The binder covers the exposed edge of a β-sheet and the loops beside it on an acyl-CoA thioester hydrolase/bile acid-CoA amino acid N-acetyltransferase domain-containing protein from teleost fish. This surface offers backbone groups for strand pairing and a mix of hydrophobic and charged side chains.

Target sequence: MMSGTIPCPMLTVRPCRGLVDEKFQVVVKNLPPGLKVTLHSLHQSEDNDFWEAFGHYVSDTKGTVSVAEDVSVGGSYQGTEPMGLLWSMKPVPGSRTGLRLQKVDVHTPMVVRISVYGGHVSQGFRKMAALAFADVERWYMVPGVRRVDIRESDVKGTLFIPPGD

Starting binder, a 65-residue minibinder: MAKLPILIKVFDEDGKLLREVVITVPVPELPKRFKLQAEVLHEGKKYFEDVFQDPDGNQRNFFYQ

A model of the two together, with the target as the first chain:
Amino acid sequence: MMSGTIPCPMLTVRPCRGLVDEKFQVVVKNLPPGLKVTLHSLHQSEDNDFWEAFGHYVSDTKGTVSVAEDVSVGGSYQGTEPMGLLWSMKPVPGSRTGLRLQKVDVHTPMVVRISVYGGHVSQGFRKMAALAFADVERWYMVPGVRRVDIRESDVKGTLFIPPGD
Amino acid sequence: MAKLPILIKVFDEDGKLLREVVITVPVPELPKRFKLQAEVLHEGKKYFEDVFQDPDGNQRNFFYQ
Repeated sequence: MMSGTIPCPMLTVRPCRGLVDEKFQVVVKNLPPGLKVTLHSLHQSEDNDFWEAFGHYVSDTKGTVSVAEDVSVGGSYQGTEPMGLLWSMKPVPGSRTGLRLQKVDVHTPMVVRISVYGGHVSQGFRKMAALAFADVERWYMVPGVRRVDIRESDVKGTLFIPPGD
Repeated sequence: MAKLPILIKVFDEDGKLLREVVITVPVPELPKRFKLQAEVLHEGKKYFEDVFQDPDGNQRNFFYQ
């Protein structure tokens, strides 16, 4: 599909900074139409384990993939899942068992790298060149979030309540 | 005050469900969204479980085997 100068694929995430539970949009543009691609998310937890999710897409007639609107046909999630890249994360292959994705320091963000790769792939992302990528921040604490401490006999914790709509 | 019930599922390292516990949190009004970071003591061990409620009222846990 190369014929001289081709615009580079472009991946955008909106918002690029948001609350951990806030929906976001991931859009890739300037792909060849009908191209099989993989959208991939990567996050390194505070305990230094890597977590990832991915979905398989085909670009539309305009060369666009929109995660929020398009159907993933494979990967760690399928169907139309706007939050699939965040909520279907699993430890990368070869990780220890029994892991939980937890953010202990809530005053720094979770940073997630969203990338697009050519083809429908399910592993080996670290050895592949992404067509494009962007980083997104997911925060537990921003102005307006209420924090409620919980202490019951064998349960303790922190409840985070975002401001109302 | 309203009372917010939260279901916490506790899993062992193999992903087996060990127990379910419901806590009730007094809040001025029921939130549409929340996230809970919980530490549950079970048979002398500490288990860390996150519970997440989306705007549709679905509660989710993040645990992988």

The binder's third strand runs along target residues Asp154 to Phe160, held by backbone hydrogen bonds. None of these designs has been made or assayed, so all structures and binding effects are computed predictions. Each step makes a substitution in the binder and compares the result with the parent, the best design up to that point.

## Step 1: F34W

Binder Phe34, in the third strand, rests against target Leu159. With tryptophan here, predicted binding is unchanged. The larger ring keeps the same partner and finds no others. Elsewhere, binder Asp50 gains a hydrogen bond to target Tyr140, while binder Phe52 loses touch with target Val20. Either aromatic ring seems sufficient to cover the leucine, and the parent keeps Phe34.

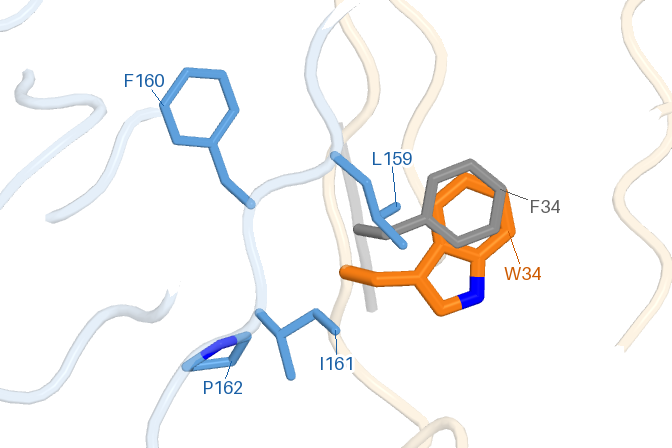
F34W beside target Leu159, Phe160, Ile161 and Pro162, with the old side chain gray, the new one orange and target residues blue. The close-ups each come from a single predicted structure, whose polar contacts are dashed; the discussion ignores those that don't recur across predictions.

## Step 2: R33S

In the loop before the third strand, binder Arg33 forms a salt bridge with target Asp21 and lies against Pro162. The serine variant ranks level with the parent. Serine only grazes target Asp21, Ile161 and Pro162, so the salt bridge apparently adds little, as is common where water competes for the charges. Arg33 stays.

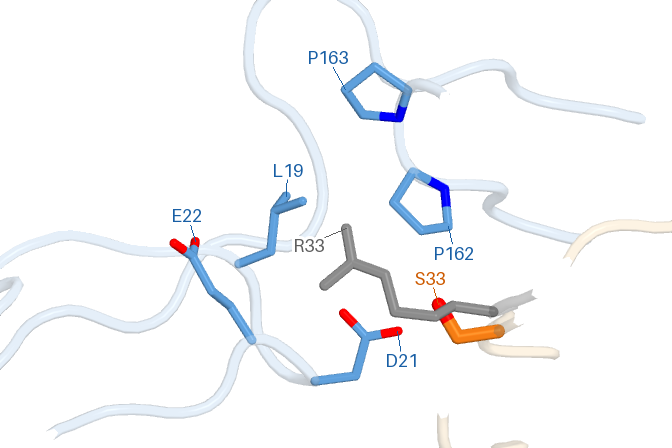
R33S with target Leu19, Asp21, Glu22 and Pro162.

## Step 3: Q37S

Binder Gln37 reaches from the third strand to hydrogen-bond with the backbone of target Lys103 and contact Tyr140 and Phe160. Its own backbone pairs with target Thr158. Shortening it to serine leaves predicted binding about the same. Only the backbone pairing survives, which suggests that the strand matters more here than the side chain. The substitution is not kept.

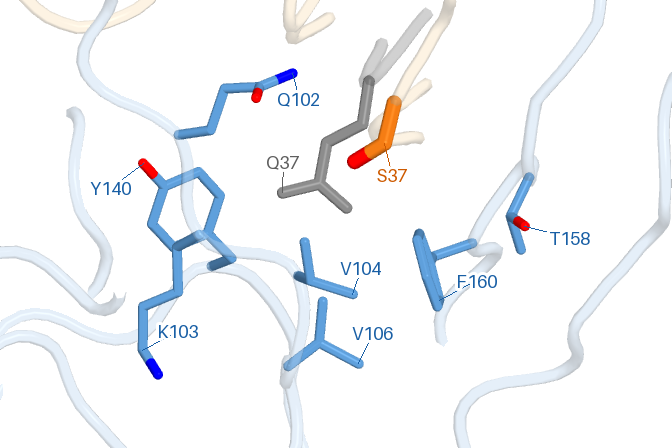
Q37S with target Lys103, Tyr140, Thr158 and Phe160.

## Step 4: D54S

Binder Asp54, in the fourth strand, sits against target Trp87. No change in affinity is expected from serine. It touches the same ring, a contact that does not appear to need a negative charge. The parent retains aspartate.

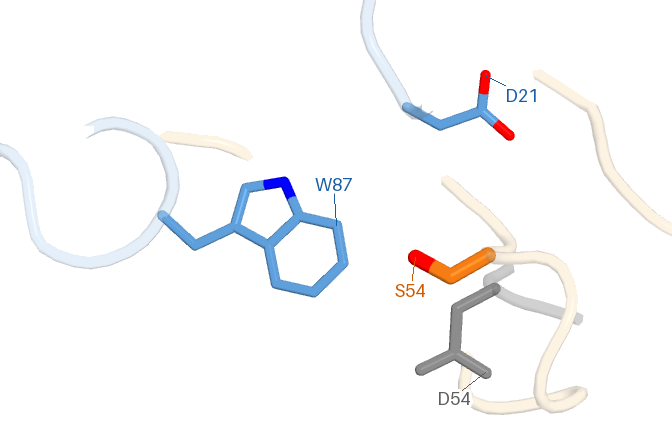
D54S near target Asp21 and Trp87.

## Step 5: I8V

From the first strand, binder Ile8 just brushes target Val155. Valine ranks alongside the parent. One carbon shorter, it no longer reaches the target consistently, and binder Leu41 also loses its side-chain contact with target Asp154. Both contacts are probably marginal. Ile8 remains.

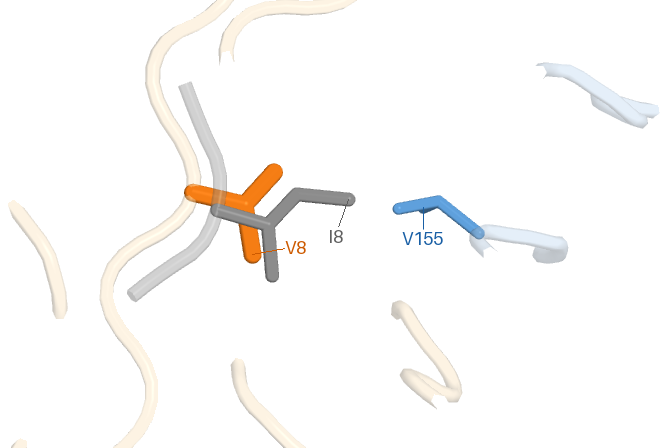
I8V near target Val155.

## Step 6: D50E

Binder Asp50, in the fourth strand, makes only glancing contact with target Leu101, Gln102 and Tyr140. Glutamate is expected to enhance affinity. It retains those light contacts and adds one with target Lys103. The extra methylene may let the carboxylate settle more comfortably among these residues, though such faint contacts do not really explain the gain. D50E is carried forward.

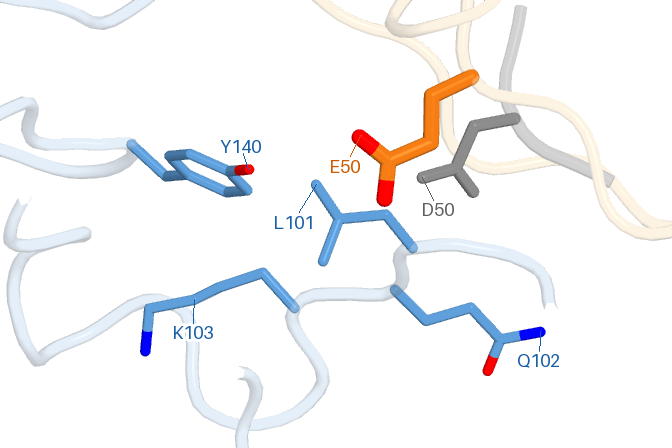
D50E with target Leu101, Gln102, Lys103 and Tyr140.

## Step 7: F52I

Two positions along the same strand, binder Phe52 leans on target Trp87. With isoleucine, the design ranks higher. The new side chain keeps Trp87 and also meets target Asp21. A compact hydrophobic group may fit between them better than a flat ring, and β-branched residues generally suit strands. The parent now carries D50E/F52I.

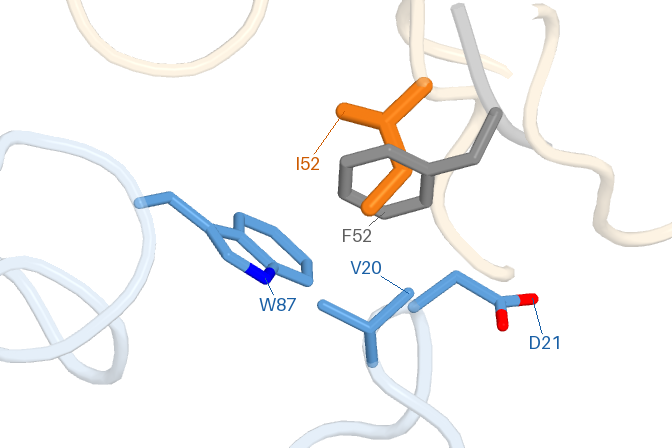
F52I with target Val20, Asp21 and Trp87.

## Step 8: K35F

Binder Lys35, in the third strand, lies against target Val20 and Tyr140, and its backbone pairs with Phe160. Predicted binding is improved by phenylalanine. The pairing holds, and the ring contacts target Leu19, Val20, Asp21, Tyr140, Phe160 and Pro162. This largely hydrophobic pocket is plausibly a better home for an aromatic ring than for a flexible, charged chain.

Other contacts shift too. Binder Phe48 meets target Arg100 and binder Ile52 meets target Val20, while binder Asp54 leaves target Trp87 and binder Asp56 loses a salt bridge to target Lys23. The parent becomes K35F/D50E/F52I.

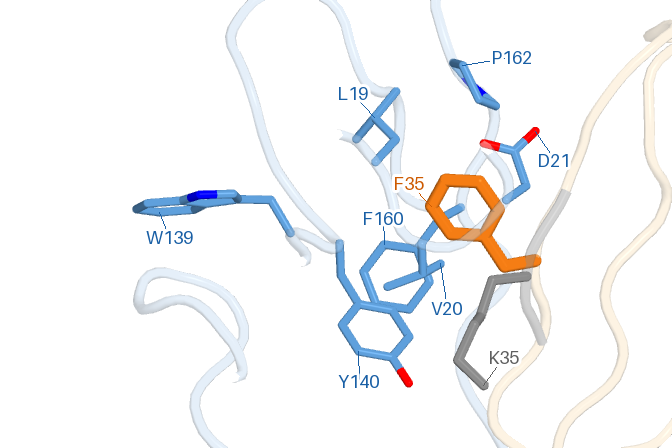
K35F among target Leu19, Val20, Asp21, Tyr140, Phe160 and Pro162.

## Step 9: V22T

Binder Val22, in the second strand, has no lasting contact with the target. Threonine leaves predicted binding unchanged. It is similar in shape and also stays clear of the target, which probably accounts for the result. A new contact between binder Phe63 and target Arg100 brings no evident benefit, and Val22 is retained.

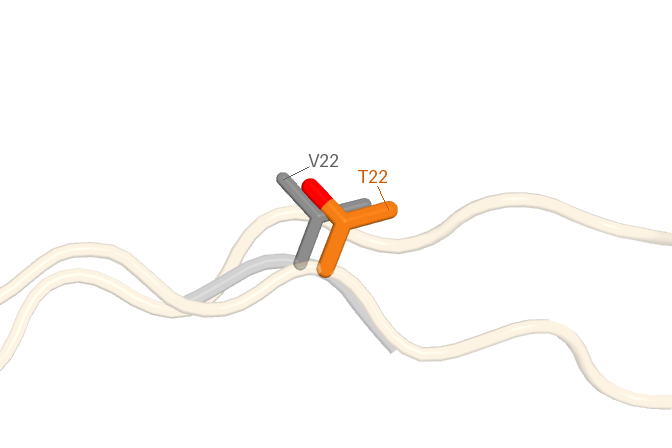
V22T, with no target residue close enough to be drawn.

## Step 10: I23T

The next binder residue, Ile23, touches target Glu152 and Val155. The threonine variant ranks about equally with the parent. Smaller and more polar, it only skims target Ile150 and Glu152, so close hydrophobic contact here seems dispensable. The parent keeps isoleucine.

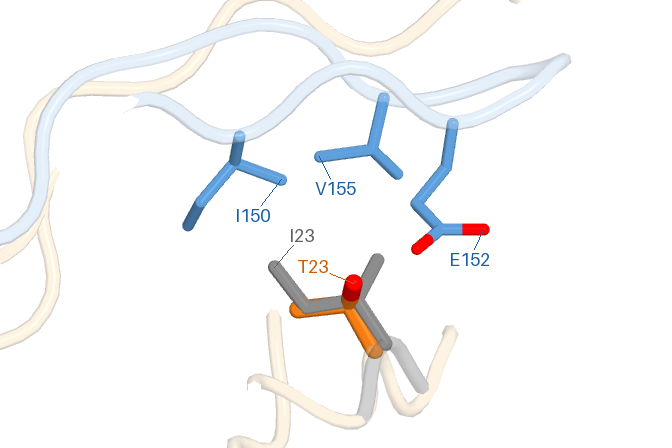
I23T with target Ile150, Glu152 and Val155.

## Step 11: L36S

Binder Leu36, in the middle of the third strand, presses against target Leu159. With serine, predicted binding is essentially unchanged. Serine still touches Leu159, and the surrounding contacts rearrange. Binder Leu4 takes over from Ile6 against target Leu159, and binder Ile23 takes over from Val25 against target Ile150. Farther off, binder Tyr64 meets target Trp51 and binder Ile52 leaves target Val20. Hydrophobic neighbours may be compensating for the smaller side chain. Leu36 stays.

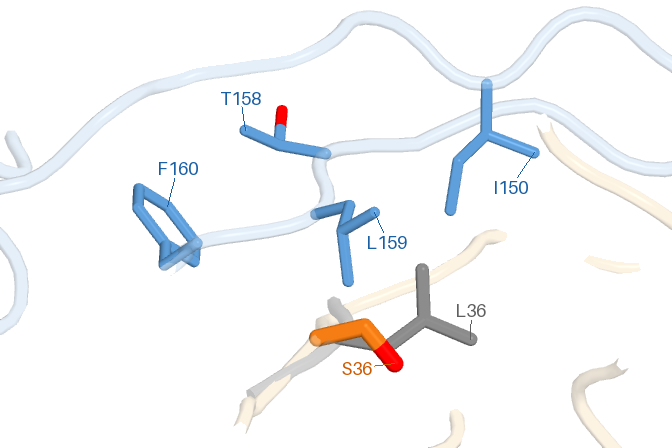
L36S with target Ile150, Thr158, Leu159 and Phe160.

## Step 12: F35W

Binder Phe35 occupies the pocket formed by target Leu19, Val20, Asp21, Tyr140, Phe160 and Pro162. Tryptophan ranks higher than this parent. It preserves all those contacts and the backbone pairing with Phe160, extends to target Val145, and hydrogen-bonds to the backbone of Tyr140. The indole probably fills the pocket more completely, and its NH supplies a donor that phenylalanine lacks. Relative to the start, the parent is now K35W/D50E/F52I.

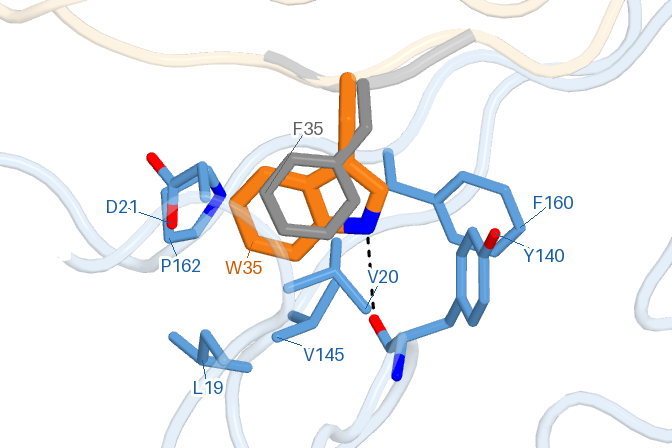
F35W among target Leu19, Val20, Asp21, Tyr140, Val145, Phe160 and Pro162.

## Step 13: L36H

Binder Leu36, still against target Leu159, now lies directly beside Trp35 in the sequence. Histidine is expected to reduce affinity sharply. It still touches Leu159, but binder Trp35 loses its hydrogen bond to the backbone of target Tyr140, binder Glu50 comes away from that tyrosine, and binder Val25 leaves target Ile150. New contacts of binder Leu4 with target Leu159 and of binder Glu50 with the target Lys103 backbone do not make up for this.

Serine was tolerated here, albeit in the Phe35 parent, so polarity alone is an unlikely cause. A rigid, bulky polar ring may fit poorly in this hydrophobic cluster and disturb the seating of Trp35. The substitution is dropped.

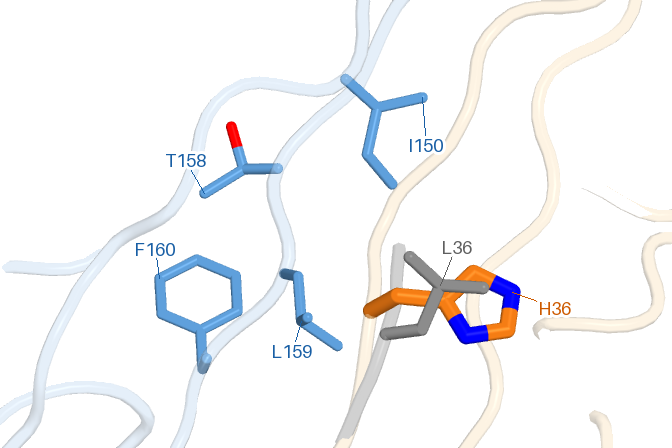
L36H with target Ile150, Thr158, Leu159 and Phe160.

## Step 14: Y47H

Binder Tyr47, in the fourth strand, has only a slight contact with target Arg100. Histidine neither raises nor lowers the ranking appreciably. The contact fades, as does a hydrogen bond from the backbone of binder Phe48 to Arg100, suggesting that neither contributes much. Tyr47 is kept.

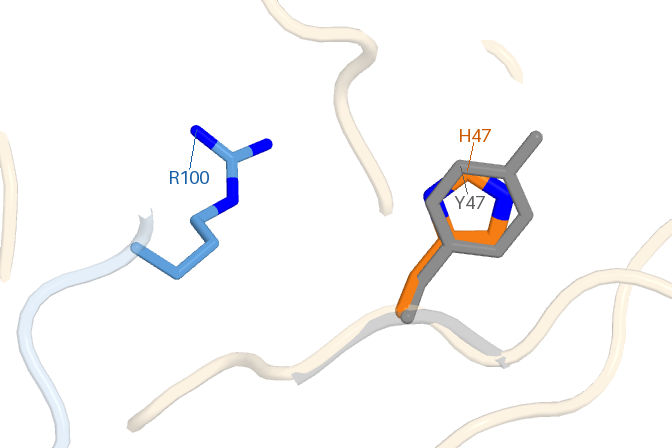
Y47H near target Arg100.

## Step 15: F62E

Near the binder's C-terminus, loop residue Phe62 lies against target Val20 and Trp87. Predicted binding is unchanged with glutamate. The new residue makes no persistent contact with the target, and the hydrogen bond between the binder's Phe48 backbone and target Arg100 is again lost. The contacts do not explain why giving up an aromatic ring costs so little, although a loop may let the charge escape into solvent. Phe62 remains.

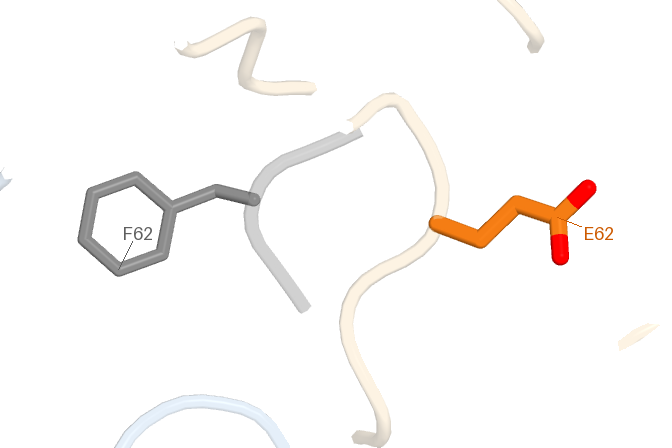
F62E, with the old binder laid onto the new pose and no target residue close enough to be drawn.

## Step 16: I6V

Binder Ile6, in the first strand, contacts target Leu159. Valine is expected to leave affinity about where it is. It falls short of the target, but binder Phe34 and Leu36 also cover Leu159 and may make this contact redundant. The parent is retained.

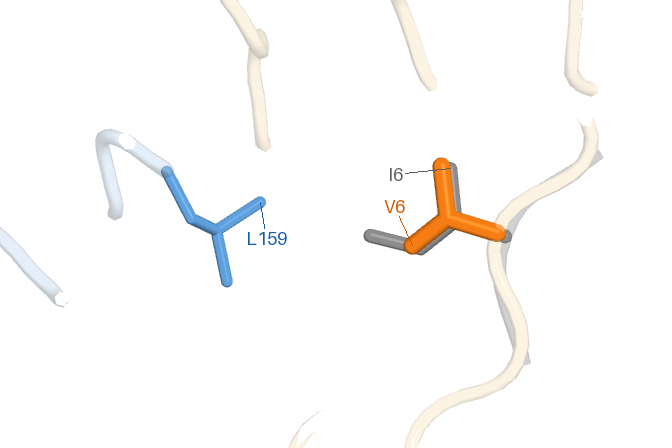
I6V near target Leu159.

## What the predictions favor

The best design is K35W/D50E/F52I, from step 12. It ranks far higher than the starting binder, and its interface is predicted with confidence.

Final sequence: MAKLPILIKVFDEDGKLLREVVITVPVPELPKRFWLQAEVLHEGKKYFEEVIQDPDGNQRNFFYQ

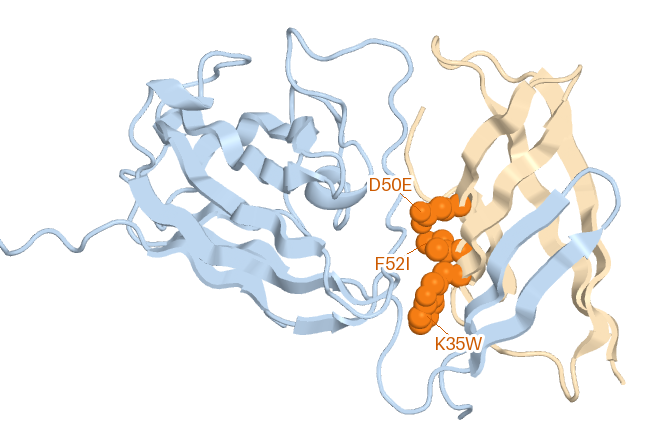
The final complex, with the target pale blue, the binder pale orange and the side chains changed from the start (Trp35, Glu50 and Ile52) as orange spheres.

The modelled interface rests on strand pairing, with binder residues 35, 37, 39 and 41 bonded through their backbones to target Phe160, Thr158, Lys156 and Asp154. On that framework, the predictions favor a large aromatic side chain at binder position 35, in the pocket around target Val20, Tyr140 and Phe160. Phenylalanine ranks above lysine, and tryptophan, which also bonds to the target backbone, ranks higher still. In the binder's fourth strand, they favor glutamate over aspartate at position 50, which hydrogen-bonds to target Tyr140 in the final model. At position 52 they favor compact isoleucine over phenylalanine, against target Asp21 and Trp87.

The side chains at binder positions 6, 8, 22, 23, 33, 34, 37, 47, 54 and 62 each accept the one replacement tried with little predicted effect, though these replacements were never combined. Extra aromatic bulk at position 34 brings no predicted gain. The clearest thing to avoid is histidine, and by inference other bulky polar side chains, at binder position 36, where leucine sits against target Leu159 and is compatible with a well-seated Trp35.